# Fitting a nanobody to a basic helical surface

A surface that mixes positive charge with hydrocarbon asks two things of a binder: charged groups need polar partners or water, while nonpolar patches need close-fitting cover. The target here, a metal-sensitive transcriptional regulator from the Patescibacteria group (possibly a single domain of it), poses this problem on helices where arginines and a lysine lie among isoleucines and alanines. The binder is a 119-residue nanobody. All structures are predicted, and every change in binding is a computational model's judgment of them, not a measurement.

Target sequence: MHKLQKKEVLRRLSIISGHLKRVTKMVEDDQYCIDTLNQSLAVQRALQKVDSLILDNHLHSCVSDALKGQGKKSDQAISELLSLYERSAR

Starting nanobody: EVQLQESGGGLVQAGGSLRLSCAASGRTLSTVPFGWFRQAPGKEREFVAEINADGDSTYYADSVKGRFTISRDNAKNTVYLQMNSLKPEDTAVYYCAAINLETLDYDYWGQGTQVTVSS

Modelled complex:
């Protein structure tokens, strides 16, 4: 992962971790369940944004490898991505 | 919606101090991270400081580290920027901003407060 993108991913994960602590506190305090669920869904959406950032970086690496004539390396990375998607769809 | 209002700007001599405040309305500050940004005439807006929702993690631009302190008082729905050892280079409009927890971007902004540091 590119150094600048790694730093941004880590910053976003830190924010999500704090938000999840807040959801935990909402449950401990017996707050209204719909409000708690809305915050839990927000945590999930934020995680999906981070997954997209990681995936975007991986896809750019695959394209870069193809342009450098490293087709086998690019093909391996694409195969790994397809395997990951199949597991997540289960 | 989050509405943000900065205050505390003004004219100060080099070496002096100012404390900026950012009052939020529309929801509690305890649920979102906040940041301060600044924009000098003819320059792009730049990051100054960020504080997480709980107040236990902070980040600073290198140009202000050791001189500026971001803090928050969640009971008062207010975020602060304590600016010490001010320099003429700190002259700018200062903006308070809040992170949208779904996008993780600074989507909410105040209108800014002018800070002018004279030599």
């Amino acid at each position: 992962m590119h150094k600048l993108q790694k730093k941004e991913v880590l910053r976003r994960l830190s924010i999500i971790s704090g938000h999840l602590k807040r959801v935990t506190k909402m449950v401990e305090d017996d707050q209204y369940c719909i409000d708690t669920l809305n915050q839990s869904l927000a945590v999930q959406r934020a995680l999906q944004k981070v997954d997209s950032l990681i995936l975007d970086n991986h896809l750019h690496s695959c394209v870069s490898d193809a342009l450098k004539g490293q087709g086998k390396k690019s093909d391996q990375a694409i195969s790994e991505l397809l395997s990951l998607y199949e597991r997540s769809a289960r | 919606e989050v509405q943000l209002q900065e205050s505390g700007g003004g004219l100060v001599q080099a070496g002096g101090s100012l404390r900026l405040s950012c009052a939020a309305s529309g929801r509690t500050l305890s649920t979102v991270p906040f940041g301060w940004f600044r924009q000098a005439p003819g320059k792009e807006r730049e990051f100054v400081a960020e504080i997480n929702a709980d107040g236990d993690s902070t980040y600073y631009a290198d140009s202000v580290k050791g001189r500026f302190t971001i803090s928050r008082d969640n009971a008062k729905n207010t975020v602060y920027l304590q600016m010490n050892s001010l320099k003429p280079e700190d002259t700018a409009v200062y903006y308070c901003a809040a992170i949208n927890l779904e996008t993780l971007d600074y989507d909410y902004w105040g209108q800014g407060t002018q800070v002018t540091v004279s030599s």

Residues are numbered sequentially along each chain, not by an antibody convention. Substitutions always belong to the binder, and each mutant is compared with the parent sequence, the best design up to that point.

At the start, the binder's CDR3 loop supplies most of the interface. Its L101 rests on target H19, and L104 on target R12, I16 and A46. E102 lies against target A42 and forms a salt bridge with R45, while D105 and the backbone of T103 engage target R12. Elsewhere in the binder, P33 meets target I15 and E50 pairs with target R11.

## E102Q + D105E

The calculation disfavors E102Q + D105E, and the starting sequence stays. These CDR3 positions originally form salt bridges with target R45 and R12, but the mutant cannot be placed reliably. Glutamine removes a charge whereas glutamate only lengthens an acid, which makes position 102 the likelier cause.

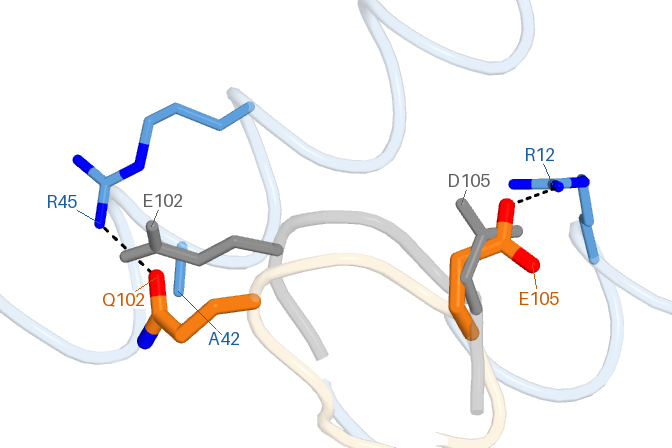
E102Q + D105E near target R12, A42 and R45, with old side chains in gray, new ones in orange and target residues in blue. Here and below, any dashes link polar atoms that lie close in one sampled model; a bond that most other predictions lack is treated as absent in the text.

## L104E + D105Y

L104E + D105Y comes out behind in the prediction and is dropped. No dependable complex emerges, but the chemistry suggests two costs: a carboxylate replaces the leucine covering target I16 and A46, and tyrosine cannot preserve the salt bridge to target R12.

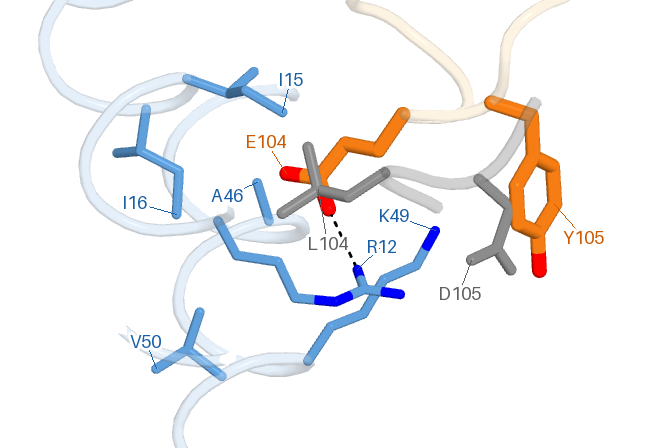
L104E + D105Y with target R12, I15, I16, A46, K49 and V50.

## V32A + Y59R

V32A + Y59R is favored by the calculation and becomes the parent sequence. Position 32 in CDR1 has no persistent target contact before or after. In CDR2, Y59 has none either, but R59 lies against target R11. Arginines can stack despite their like charges, which may apply here. Binder T31 also gains contact with target R22, and L104 with target I15, so the benefit may be partly indirect.

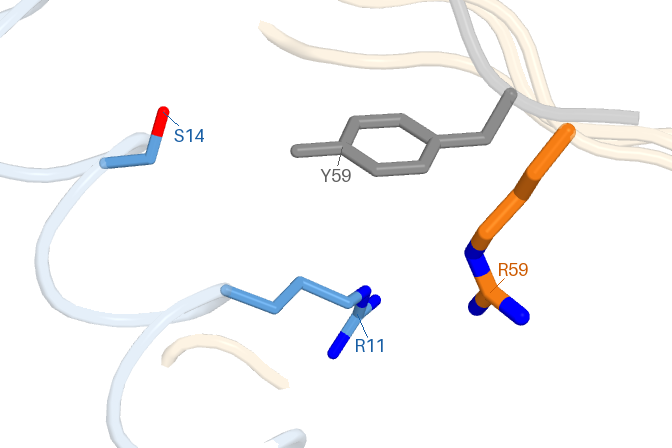
Y59R beside target R11 and S14.

## T28M + T31E

The prediction is essentially unchanged by T28M + T31E, and neither substitution is kept. In CDR1, position 28 makes no lasting contact as threonine or methionine. T31 already touches and hydrogen-bonds to target R22; E31 offers a salt bridge and a backbone hydrogen bond there. The new ion pair may merely replace an adequate interaction.

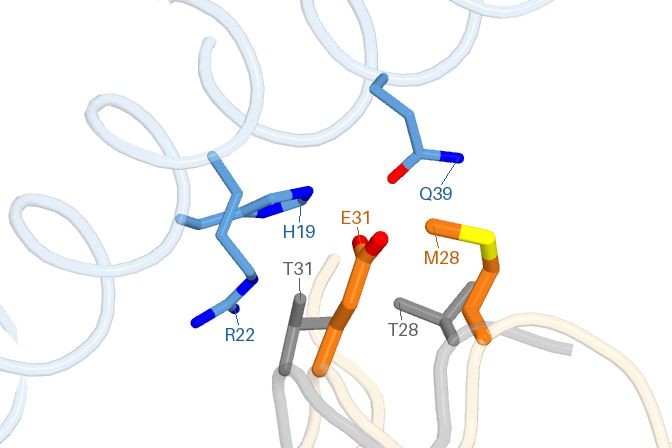
T28M + T31E with target H19, R22 and Q39.

## T31E + T103Q

T31E + T103Q comes out about level, leaving the parent sequence in place. This time E31 touches target R22 without a salt bridge or the threonine's hydrogen bond. Q103 gives up a backbone hydrogen bond to target R12 and bonds to target K49 instead, plausibly an even exchange.

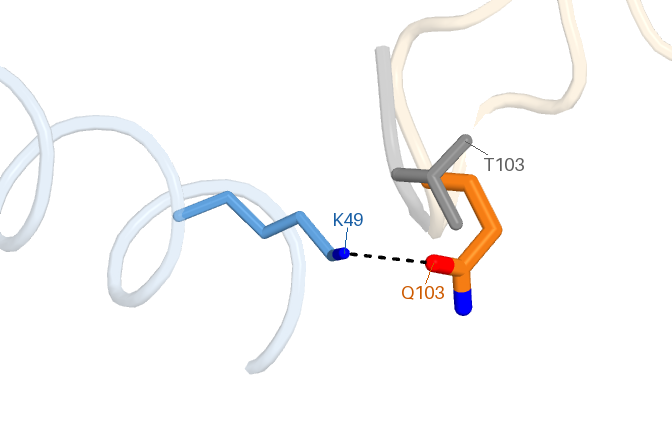
T103Q beside target K49.

## T28M + P33W

T28M + P33W comes out ahead in the prediction, and both substitutions are carried forward. Where P33 meets only target I15, tryptophan spreads across R11, S14 and I15, its broad ring suiting both isoleucine and the hydrocarbon stem of arginine. Position 28, previously unengaged, now reaches target R22 and Q39. Binder I99 gains contact with target I15, although T103 loses its backbone bond to target R12. Wider coverage probably explains the gain, but neither substitution is tested alone.

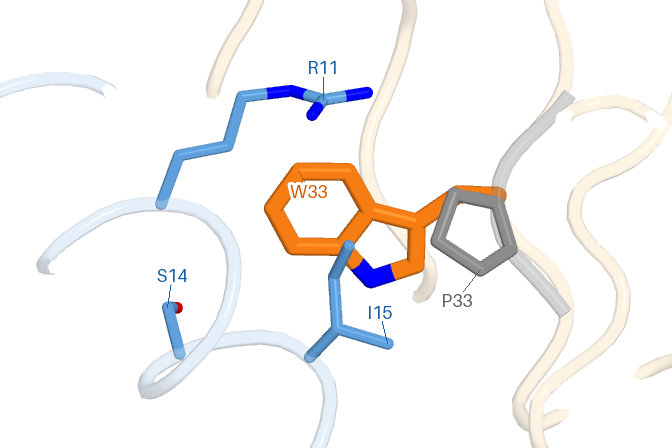
P33W against target R11, S14 and I15.

## W33L + D105W

The calculation strongly disfavors W33L + D105W, which is discarded. The mutant has no trustworthy placement. It removes both the ring covering target R11, S14 and I15 and the acid paired with target R12, and either loss could matter.

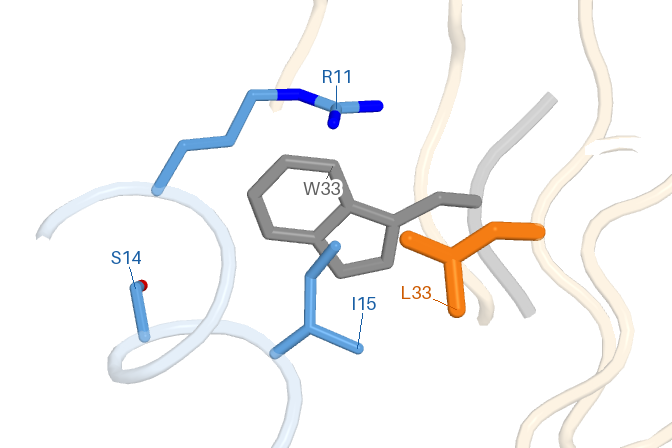
W33L with target R11, S14 and I15.

## I99Y + L104D

I99Y + L104D falls far behind in the prediction and is set aside. In the parent sequence, both CDR3 residues touch target I15, and L104 also covers target R12, I16 and A46. The mutant's position is unresolved. Burying aspartate against hydrocarbon is likely to be costly, and tyrosine may crowd the space that isoleucine fills.

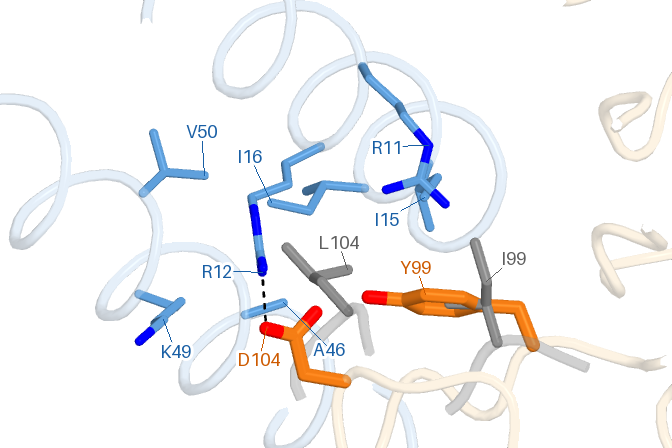
I99Y + L104D with target R11, R12, I15, I16, A46, K49 and V50.

## L104I + Y106G

L104I + Y106G is also heavily disfavored and goes no further. No reliable complex is obtained. Isoleucine keeps the nonpolar character of L104 but branches nearer the backbone, perhaps fitting target I15, I16 and A46 poorly. Y106 only grazes target R11, yet glycine there could loosen CDR3.

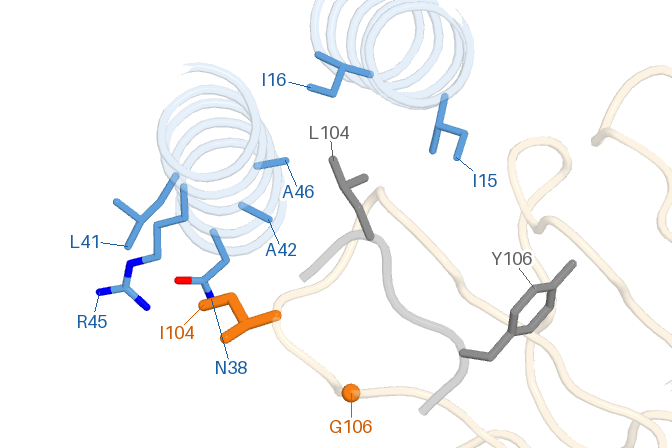
L104I + Y106G laid onto the parent's pose, with target I15, I16, N38, L41, A42, R45 and A46.

## R27K + W33L

With R27K + W33L the prediction drops far behind, so the parent sequence stands. R27 in CDR1 only brushes target D35 and Q39, and lysine makes no stable contact. L33 retains target I15 but loses R11 and S14. The contacts of binder M28 with target R22 and binder I99 with target I15 also disappear, though the T103 backbone bond to target R12 returns. The ring may therefore help seat neighboring residues.

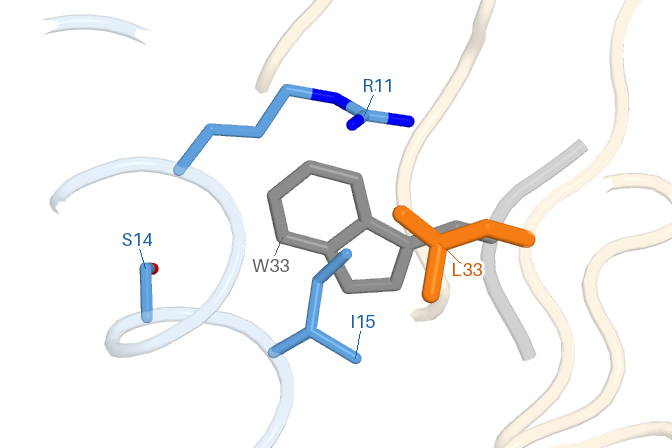
W33L beside target R11, S14 and I15.

## I99V + L101E + E102A + Y106R

The calculation disfavors I99V + L101E + E102A + Y106R by a wide margin, and none is kept. This CDR3 mutant shortens the side chain on target I15, charges the one on H19, removes the partner of R45 and adds a positive charge near R11. Without a credible complex, these effects cannot be separated.

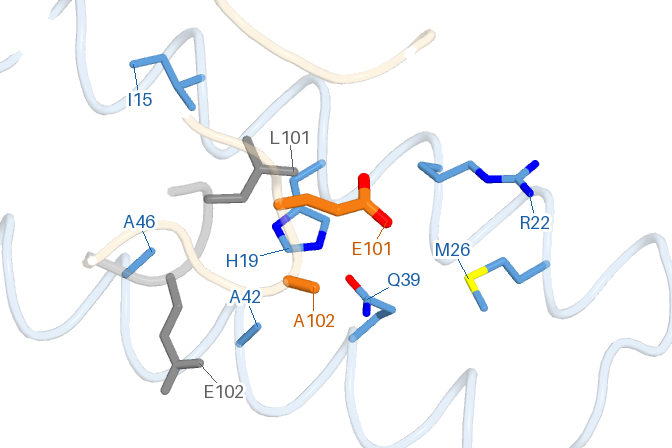
L101E + E102A laid onto the parent's pose, with target I15, H19, R22, M26, Q39, A42 and A46.

## E102S + T103S

E102S + T103S comes out far behind and is not retained. In the parent sequence, E102 lies against target A42, pairs with R45 and makes a backbone hydrogen bond with A46. Serine loses all of this and merely skims target K49. Position 103 remains in marginal contact with target R12 and K49, so the loss of the glutamate is the more plausible cause.

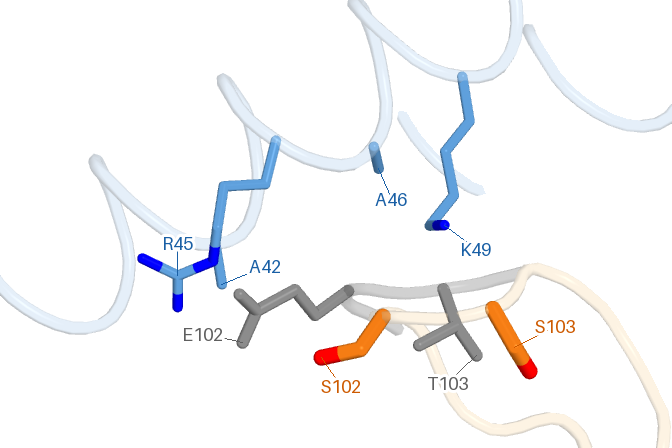
E102S + T103S with target A42, R45, A46 and K49.

## E102L + L104V

E102L + L104V is strongly disfavored by the calculation and is abandoned. The model finds no convincing arrangement. Leucine cannot form the salt bridge to target R45, and valine probably reaches less of the patch around target I15, I16 and A46.

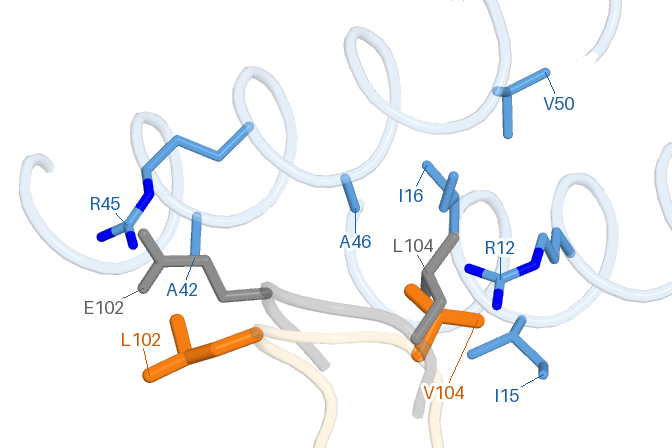
E102L + L104V with target R12, I15, I16, A42, R45, A46 and V50.

## T31Y + Y106E

T31Y + Y106E trails far behind in the prediction, and the parent sequence remains. T31 touches target R22 and Y106 hardly reaches target R11; the mutant cannot be positioned with confidence. These modest contacts do not explain so large a loss.

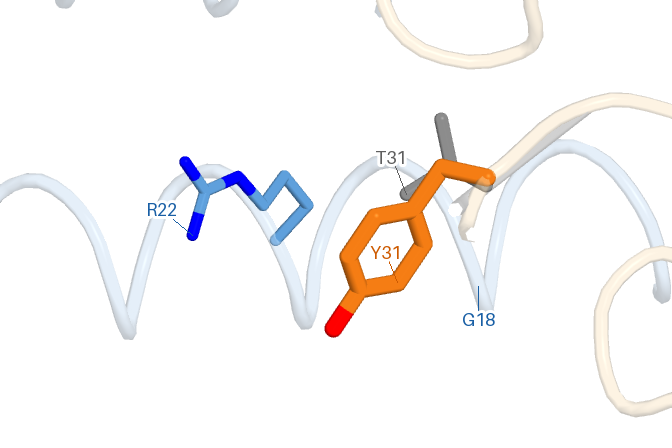
T31Y laid onto the parent's pose, with target G18 and R22.

## W33P + N100D

The calculation disfavors W33P + N100D, so the tryptophan stays. Restoring proline shrinks the contact from target R11, S14 and I15 to I15 alone. As with leucine, binder M28 leaves target R22, binder I99 leaves target I15, and the T103 backbone bond returns. Position 100 in CDR3 has no consistent contact in either form, which points toward the missing ring, though an effect on loop shape remains possible.

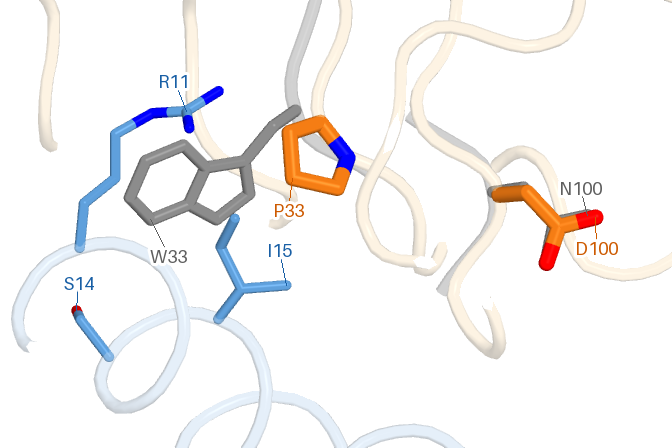
W33P + N100D with target R11, S14 and I15.

## T31E + D54N + T103Q + D105E

T31E + D54N + T103Q + D105E comes out ahead and becomes the parent sequence. Q103 turns a glancing contact into close contact and a hydrogen bond with target K49, whose amino group suits an amide oxygen. E31 keeps the contact with target R22, E105 keeps the salt bridge to target R12, and position 54 in CDR2 stays unengaged. The K49 interaction is the visible gain, but T31E + T103Q is neutral in an earlier background, so no single substitution can take the credit.

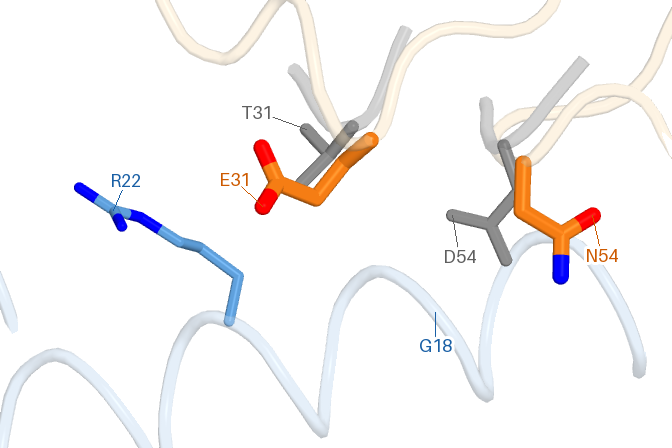
T31E + D54N with target G18 and R22.

## L101I + E102M

L101I + E102M is heavily disfavored by the calculation and is not adopted. I101 extends its contacts from target H19 to I15, I16 and A46. M102 still lies against target A42 and R45 but has no salt bridge, while binder R59 and Q103 lose their packing against target R11 and K49, respectively. Added nonpolar contact apparently fails to make up for these losses.

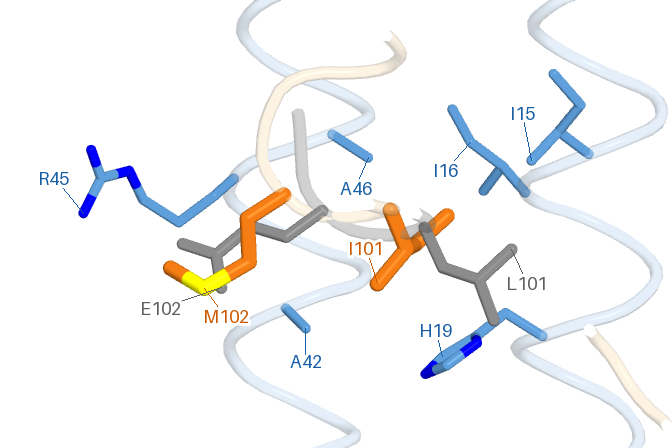
L101I + E102M with target I15, I16, H19, A42, R45 and A46.

## What the target asks of a binder

The best design carries T28M + T31E + V32A + P33W + D54N + Y59R + T103Q + D105E. It comes out far ahead of the start in the prediction, with a moderately confident interface.

Final nanobody: EVQLQESGGGLVQAGGSLRLSCAASGRMLSEAWFGWFRQAPGKEREFVAEINANGDSTRYADSVKGRFTISRDNAKNTVYLQMNSLKPEDTAVYYCAAINLEQLEYDYWGQGTQVTVSS

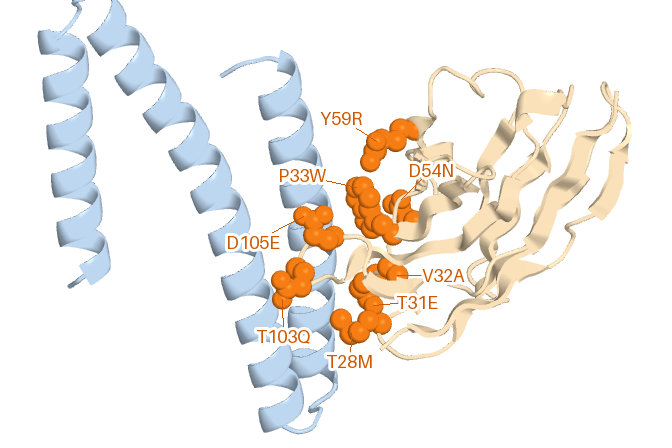
The final complex, with the target in pale blue, the binder in pale orange and side chains that differ from the start as orange spheres.

The predictions favor nonpolar cover around target I15, flanked by acids paired with arginines. On the binder, this means tryptophan at 33 across target R11, S14 and I15, and leucine at 104 over target R12, I15, I16 and A46. Binder I99 and L101 extend the cover across target I15 and H19. Position 102 is best left as glutamate for target R45, position 105 accepts either acid for target R12, and binder E50, never varied, pairs with target R11. At the margins, the favored design places M28 and E31 against target R22, R59 against target R11 and Q103 against target K49.

Because substitutions are always combined, the cautions are inferences. The predictions argue against a smaller side chain at binder position 33, an uncharged one at 102, an aromatic one at 105 or loss of the tyrosine at 106. They also argue against an acid or a β-branched residue at 104, where a negative charge would face hydrocarbon however basic the surrounding surface is.